Researcher: The target is isopropylmalate/homocitrate/citramalate synthase from Cyanophyceae, possibly one domain of it: MKDHATFIAPCSTYRGVVRPENLVFNANLQEFAQRVGFICNLETNGKLSPEEAFHELQSLWASLEGSYENLGVGQEPFGSNPQ

The starting antibody Fv is: VH: QVQLVQSGAEVKKPGASVKVSCKASGYTSTNYLINWMRQAPGQGLEWMGWIFDTIGYTTYADKFQGRVTFTLDTSISTAYMELSRLRSDDTAVYYCARLDLFEFTIGYMKWGQGTLVTVSS VL: DVVMTQSPLSLPVTLGQPASISCRSSQSLLLKNGNSRLHWYLQKPGQSPQLLIYLGSNLAWGVPDRFSGSGSGTDFTLKISRVEAEDVGVYYCMQIKRLIITFGQGTKLEIK

Modelled complex:
Amino acid sequence: MKDHATFIAPCSTYRGVVRPENLVFNANLQEFAQRVGFICNLETNGKLSPEEAFHELQSLWASLEGSYENLGVGQEPFGSNPQ
Amino acid sequence: QVQLVQSGAEVKKPGASVKVSCKASGYTSTNYLINWMRQAPGQGLEWMGWIFDTIGYTTYADKFQGRVTFTLDTSISTAYMELSRLRSDDTAVYYCARLDLFEFTIGYMKWGQGTLVTVSS
Amino acid sequence: DVVMTQSPLSLPVTLGQPASISCRSSQSLLLKNGNSRLHWYLQKPGQSPQLLIYLGSNLAWGVPDRFSGSGSGTDFTLKISRVEAEDVGVYYCMQIKRLIITFGQGTKLEIK
């Protein structure tokens, strides 16, 4: 499989607090969930070994975590509604 | 692979407006930001802001706030940048660049070819 | 605002010799995992910018290993071990903090 992310379904509408960091994090969280599903399907169908699937998940998590940190999600003292 | 193709060069008089288009070709199934940059002759790159591809949420650099508007036509995969009340120091090459939201921390962008806008009497 | 400051702004180099470009940020670019969110772009004559190095030290795909990046936090260096003719262009450091992009002034590398 050359590119595990060649098809990602359109995101569901975000209905939370509308701020740039929240909108982008939500889009990334929805993409993360879809990519996890794709990895699961490939491993289930024998296209990835368990070790390959695990390493793909580690990479995927690192990307989400990096975006969370760089966006500064939840660091607004007065403008965020914590959930 | 996504390619970004921008509209052709423009010559404008001071006080006019210009609208540059940026069309994505190839199928895009992910969320991304379209960033706009400009580069005056012999000068460095300057960020103007971005538009979020799916809902049209925008952020503008302070310098351009009030003069620049970004819009989308998602039906033709095209983003637009309109700069109003043009001055001679707005002469520059204008670039659009696609930033993938999931991997934005690594700083990779796919750039359009640039659009020269010349503002002269 | 994160301000990126490059030096030198003009860099004439003899073919085959090393080159070094500095970039300093006004704020730390360090992430918790130890990477710094500092990237290097090259704009060759007549072309759009292209990514060379990401997260301080990682070569982008297809970039020759004569290029390297180092530094952390606020001070960063791009090095070319042996300059080739195809390396001519303007080098930019660039950062994206909270989706706000800032570029350095650019360093014009020329063969003398």

Where do they meet?

Modeller: Mainly along the target's helical stretches around Pro20 to Arg35 and Leu60 to Leu71, plus the following loop. Every structure and outcome here is predicted, and none is measured. Numbering runs sequentially along each chain; binder residues carry VH or VL, and unlabelled residues are the target's.

Researcher: Taking the best design so far as the reference, is VH p.Phe102Asp with VL p.Arg98His and p.Leu99Trp an upgrade?

Modeller: No, a predicted downgrade. In the reference, VH Phe102 nestles among Asn28, Glu31, Phe32, Arg35, Leu60 and Ser63. VL Arg98 hydrogen-bonds to Asn70 and Leu71, and VL Leu99 touches Val24 and Leu71. The variant cannot be placed reliably. A carboxylate near Glu31 may be unwelcome, but any of the three could be responsible.

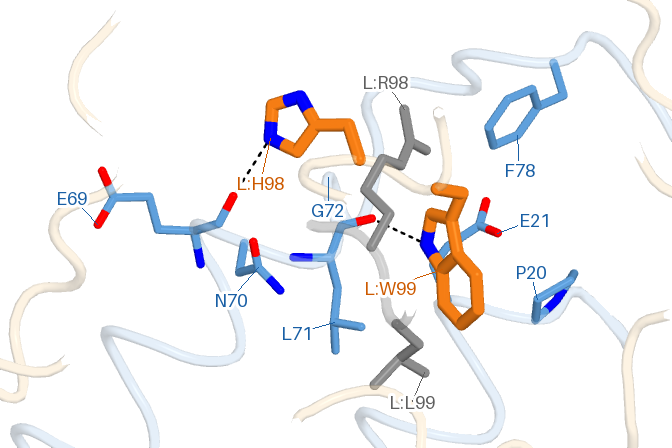
VL p.Arg98His and p.Leu99Trp, old side chains gray and new orange, with target residues including Pro20, Asn70 and Leu71 in blue. Each close-up shows one of several predicted models, with close polar atoms joined by dashes; the text counts only contacts that most of the models share.

Researcher: Does VH p.Phe104Lys with p.Thr105Tyr enhance affinity?

Modeller: No, predicted affinity is comparable. VH Phe104 lies against Ser67, Asn70 and Leu71; in a shifted pose, the lysine meets Gly66 and makes a backbone hydrogen bond to Asn70. VH Thr105 only grazes the target, and tyrosine finds no lasting contact.

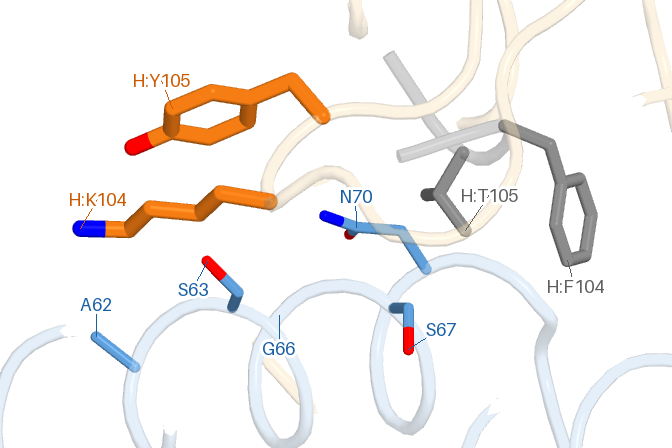
VH p.Phe104Lys and p.Thr105Tyr near Gly66 and Asn70, with the old binder overlaid on the new pose.

Researcher: Do VH p.Asn31Met and p.Phe102Gln weaken binding?

Modeller: No, modelled binding looks unaffected. The pose moves, and VH residue 31 trades Ala27 for Leu23. VH Gln102 leaves the ring's pocket but keeps Glu31 and hydrogen-bonds to His4. New contacts may offset the lost packing.

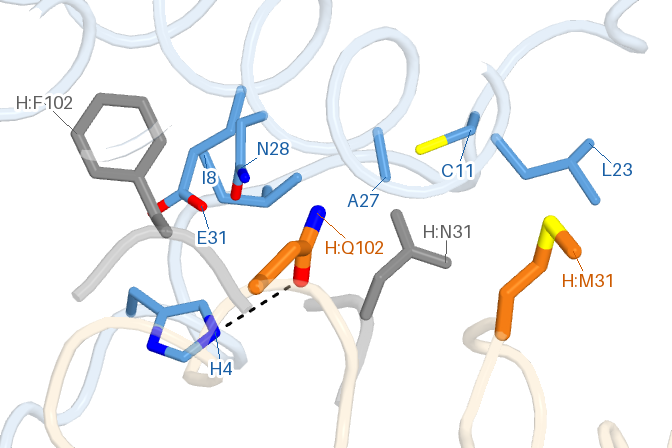
VH p.Phe102Gln and p.Asn31Met with His4, Leu23 and Glu31.

Researcher: Suppose VH p.Thr105Leu and VL p.Lys32His and p.Leu99Met are present. Is this a poorer binder?

Modeller: No, it is predicted to be about as good. VH Leu105 gains packing against Gly66 and Asn70, and VL His32 adds a hydrogen bond to Glu69, without evident benefit. VL Met99, still hydrophobic, retains Val24 and Leu71.

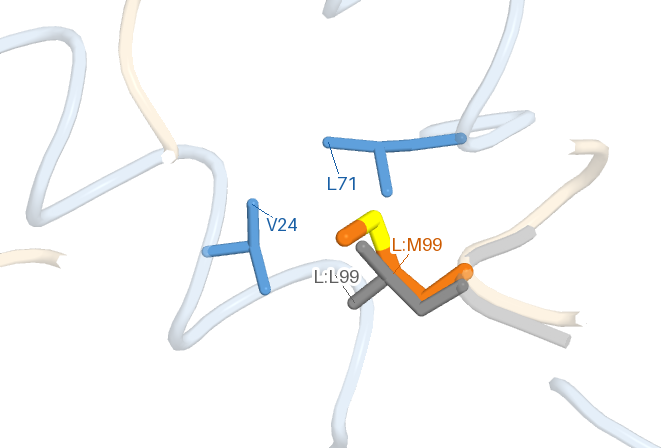
VL p.Leu99Met beside Val24 and Leu71.

Researcher: How would VH p.Phe102Tyr with VL p.Leu99His change the interaction?

Modeller: It is expected to weaken it. There is no dependable pose to inspect. Both substitutions bring polar groups to hydrophobic contacts, so the cost of shedding water is a plausible cause.

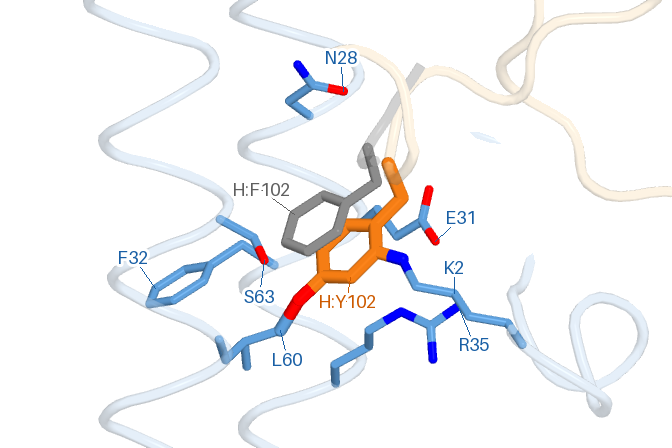
VH p.Phe102Tyr among Asn28, Phe32 and Leu60.

Researcher: Is VH p.Thr105His with VL p.Leu31His bad news for binding?

Modeller: No, the prediction is neutral. VH His105 reaches Ser63, and VL His31 rests against Glu69 as the leucine does. VL Arg37 gains a salt bridge to Glu69, while VH Thr30 loses Ile8.

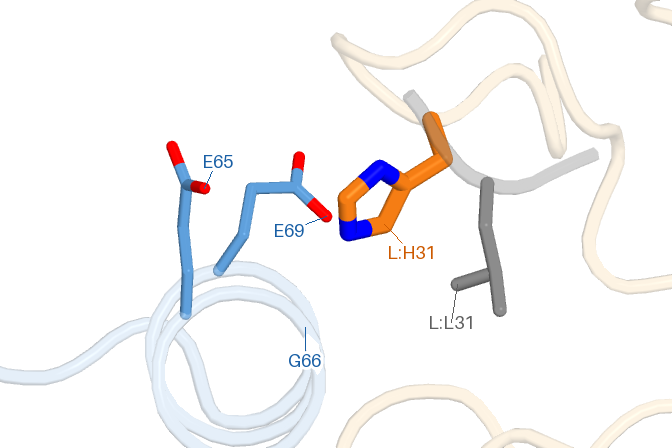
VL p.Leu31His near Glu65 and Glu69.

Researcher: Is VH p.Ser29Lys with VL p.Ile96Ser and p.Arg98His an upgrade?

Modeller: No, a computed downgrade. In the reference, VH Ser29 skims Thr6 to Ile8, while VL Ile96 and VL Arg98 both hydrogen-bond to Asn70 through their backbones. The variant's placement is uncertain, so contacts cannot explain the decline.

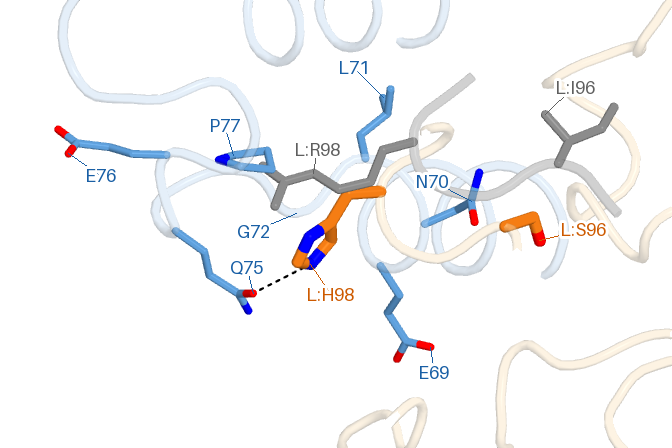
VL p.Arg98His and p.Ile96Ser near Asn70 and Leu71.

Researcher: Does VH p.Tyr57Ser with VL p.Leu31Tyr and p.Ile96Thr enhance affinity?

Modeller: No, predicted affinity is diminished, and no trustworthy pose emerges. VH Tyr57 covers Val18, Pro20 and Leu23, a nonpolar patch that serine is probably too small to span. The VL substitutions, beside Glu69 and Asn70, may also contribute.

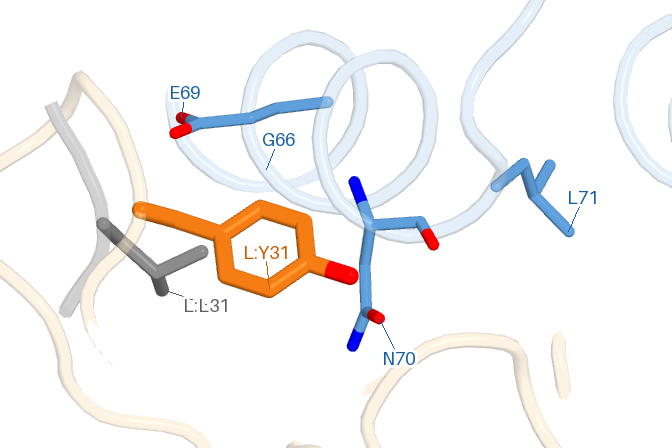
VL p.Leu31Tyr near Glu69 and Asn70, with the variant overlaid on the earlier pose.

Researcher: Do VH p.Asp53Asn and VL p.Lys32Arg weaken binding?

Modeller: No, they strengthen predicted binding, and this becomes the reference. VH residue 53 has no stable contact either way, and VL Arg32 keeps lysine's packing and backbone hydrogen bond with Glu69. As the pose shifts, VH Thr105 settles against Asn70 and VH Thr30 leaves Ile8. The contacts explain little; a more positive binder may suit this glutamate-bearing site.

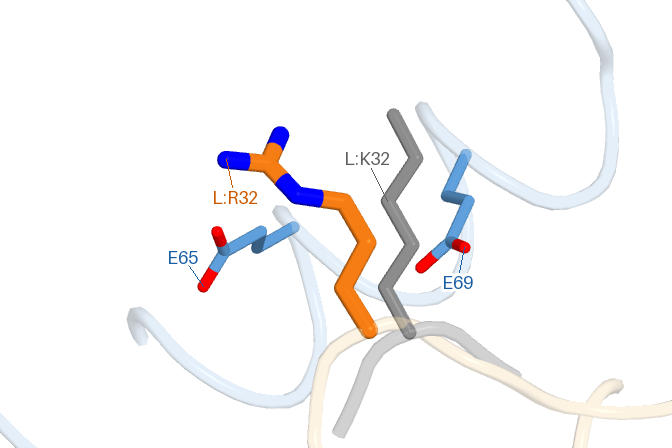
VL p.Lys32Arg with Glu65 and Glu69.

Researcher: Suppose it carries VH p.Leu101His plus VL p.Arg32His and p.Arg98Leu. Is it a poorer binder?

Modeller: Yes, far poorer in the prediction. VL Leu98 loses arginine's hydrogen bonds to Asn70, Leu71 and Glu76. VH His101 still meets Val24 and Asn28, and VL His32 still meets Glu69, but the pose moves and VH Phe102 loses its Asn28 bond and Arg35 contact. Removing two positive charges may add to the cost.

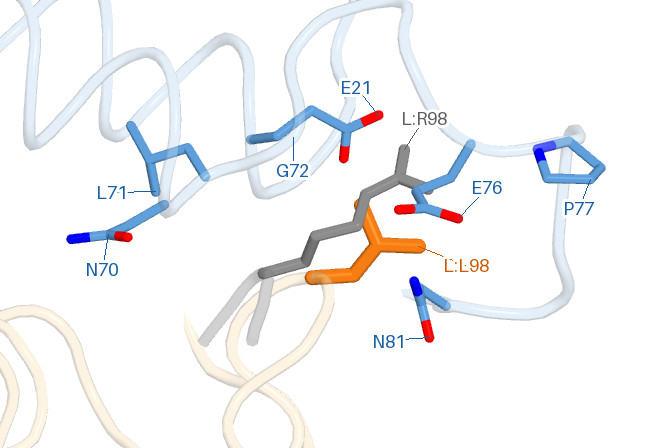
VL p.Arg98Leu near Asn70, Leu71 and Glu76.

Researcher: How would VH p.Ser29Asp with VL p.Arg98Ser change the interaction?

Modeller: It is predicted to strengthen it, and both enter the reference. VH residue 29 goes from brushing His4 to resting on Phe7. VL Ser98 exchanges arginine's network for a hydrogen bond to Glu21. The Fv repositions, losing some Pro20 and Leu23 packing, while VH Thr30 bonds to Glu31 and VH Asn31 to Ala27 and Asn28. The arginine therefore seems dispensable when other bonds compensate.

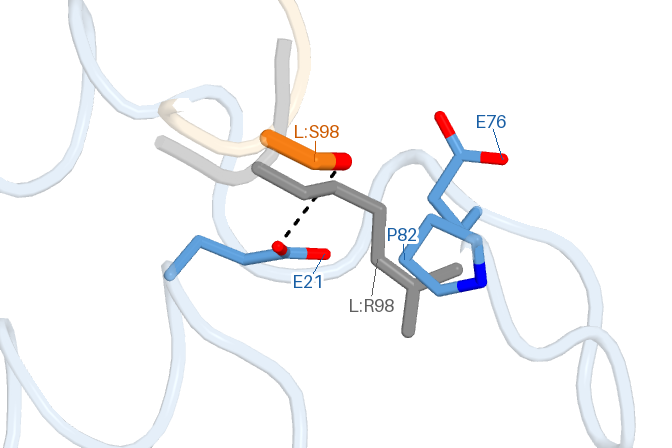
VL p.Arg98Ser near Glu21 and Glu76, with the old binder overlaid on the new pose.

Researcher: Are VH p.Thr54Val, p.Glu103Ser and p.Phe104Lys bad news?

Modeller: No, good news: modelled binding rises, and all three are kept. VH residue 54 moves from Cys11 to Ala27, a nonpolar match for valine. VH Ser103 stays marginal but removes a negative charge. VH Lys104 swaps the ring's Ser67 contact for Gly66 and a backbone bond to Asn70. Nearby, VH Phe102 gains Leu64 and VH Ile106 gains Leu71. The same lysine appears in the neutral second step, so context probably matters.

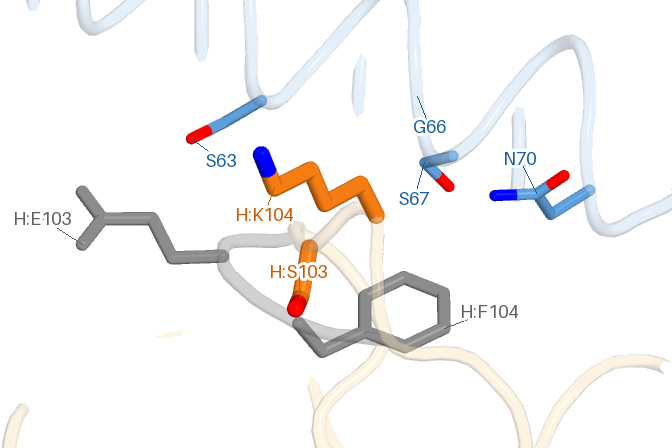
VH p.Phe104Lys and p.Glu103Ser near Gly66, Ser67 and Asn70, with the old binder overlaid on the new pose.

Researcher: Is VH p.Leu101Val with VL p.Arg37Ser and p.Ser98Arg an upgrade?

Modeller: No, a predicted downgrade. VH Val101 lacks leucine's backbone bond to Ser67, VL Ser37 gives up light contacts around Asn70, and VL Asn35 loses its bond to Asn70. VL Arg98 reaches much more than serine, including Gln75 and Glu76, but approaches Arg19, which may repel it.

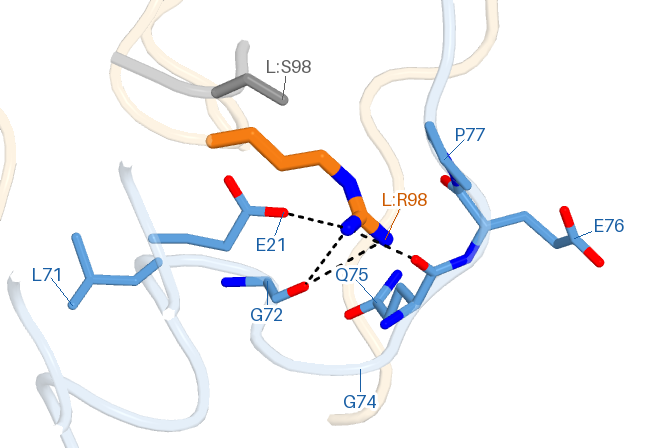
VL p.Ser98Arg with Glu21, Gln75 and Glu76.

Researcher: Does VH p.Gly56Leu with p.Ile106Phe enhance affinity?

Modeller: No, computed affinity falls. VH Phe106 keeps isoleucine's partners, Asn70 and Leu71, and VH residue 56 stays off the target. However, VH Leu101 loses its Ser67 bond and VH Lys104 leaves Gly66. The larger ring or the lost glycine flexibility might disturb the loops.

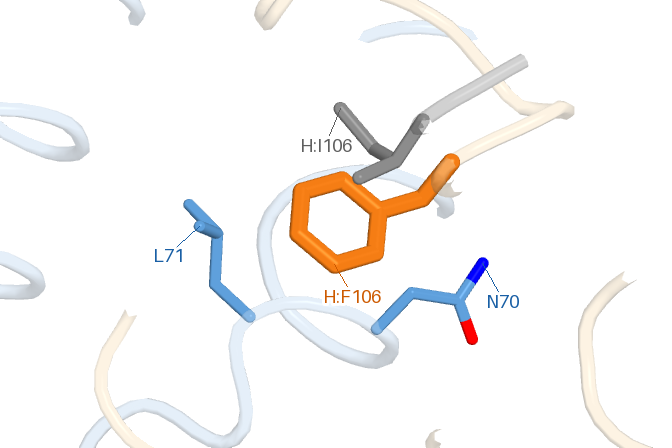
VH p.Ile106Phe beside Asn70 and Leu71.

Researcher: Do VH p.Leu101Val and VL p.Lys97Leu weaken binding?

Modeller: No, predicted binding looks unchanged, and the reference stands. VH Val101 keeps Val24 and Asn28 while again losing Ser67. VL residue 97 goes from no stable contact to skimming Glu76. Valine seems tolerated, which points to the VL substitutions in the earlier step containing it.

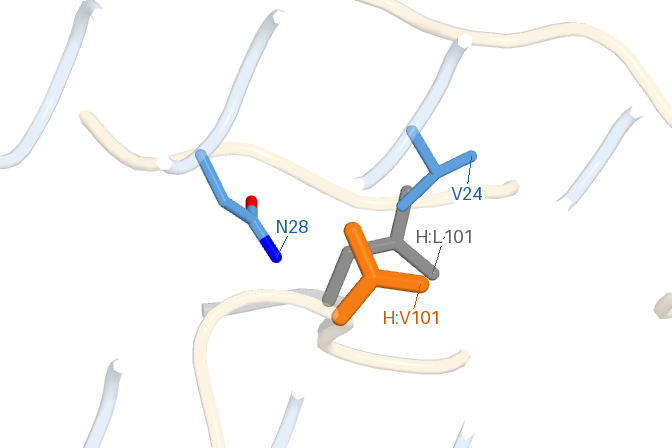
VH p.Leu101Val with Val24 and Asn28.

Researcher: Suppose VL p.Asn33Asp and p.Arg37Gly are present. Is the binder poorer?

Modeller: Yes, it is predicted to be much poorer. VL Asn33 hydrogen-bonds to Asn70, whereas aspartate sits near the like-charged Glu69. VL Gly37 removes a nearby positive charge, plausibly compounding the repulsion. The pose changes, and VH Lys104 loses Gly66 and Asn70.

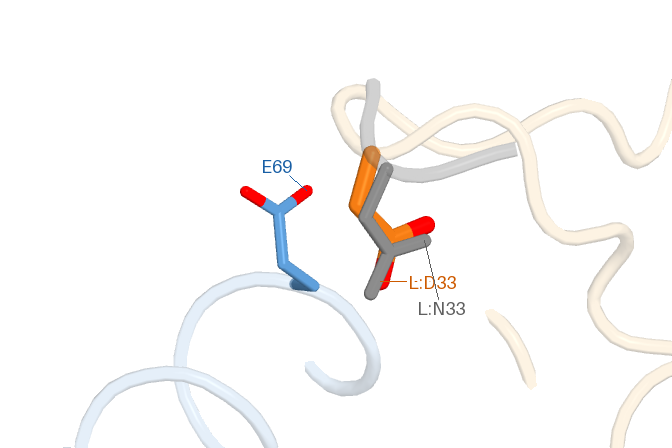
VL p.Asn33Asp near Glu69, with the old binder overlaid on the new pose.

Researcher: Which design is best overall?

Modeller: The one carrying VH p.Ser29Asp, p.Asp53Asn, p.Thr54Val, p.Glu103Ser and p.Phe104Lys with VL p.Lys32Arg and p.Arg98Ser. Its predicted binding is far better than the start's, with moderate confidence in the interface: VH: QVQLVQSGAEVKKPGASVKVSCKASGYTDTNYLINWMRQAPGQGLEWMGWIFNVIGYTTYADKFQGRVTFTLDTSISTAYMELSRLRSDDTAVYYCARLDLFSKTIGYMKWGQGTLVTVSS VL: DVVMTQSPLSLPVTLGQPASISCRSSQSLLLRNGNSRLHWYLQKPGQSPQLLIYLGSNLAWGVPDRFSGSGSGTDFTLKISRVEAEDVGVYYCMQIKSLIITFGQGTKLEIK

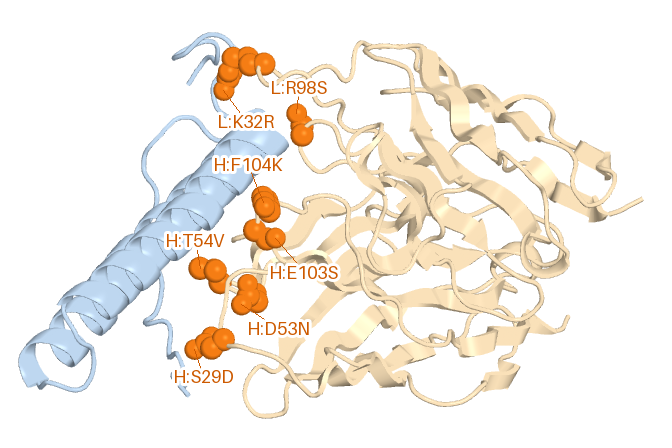
The whole final complex, target pale blue and binder pale orange, with side chains that differ from the start as orange spheres.

Researcher: What does this target want from a binder?

Modeller: The predictions favor a hydrophobic centre: VH Phe102 against Phe32, Leu60 and Leu64, with aliphatic side chains at VH 101, VH 106 and VL 99 covering Val24 and Leu71. Aromatic VH Phe52 and VH Tyr57, with VH Val54, extend the packing over Leu23, Val24 and Ala27.

Around that, they favor hydrogen bonding: VH Thr30 and VH Asn31 toward Glu31, VL Asn33, VL Asn35 and the VH Lys104 backbone toward Asn70, and VL Arg32 toward Val73 and Gln75. Small, polar serine suits VL 98 in this pose.

They disfavor an acid near Glu69, losing VL Arg37, histidine or leucine at VL 98, and histidine or tryptophan at VL 99. Since every step combines substitutions, each single-position preference remains an inference.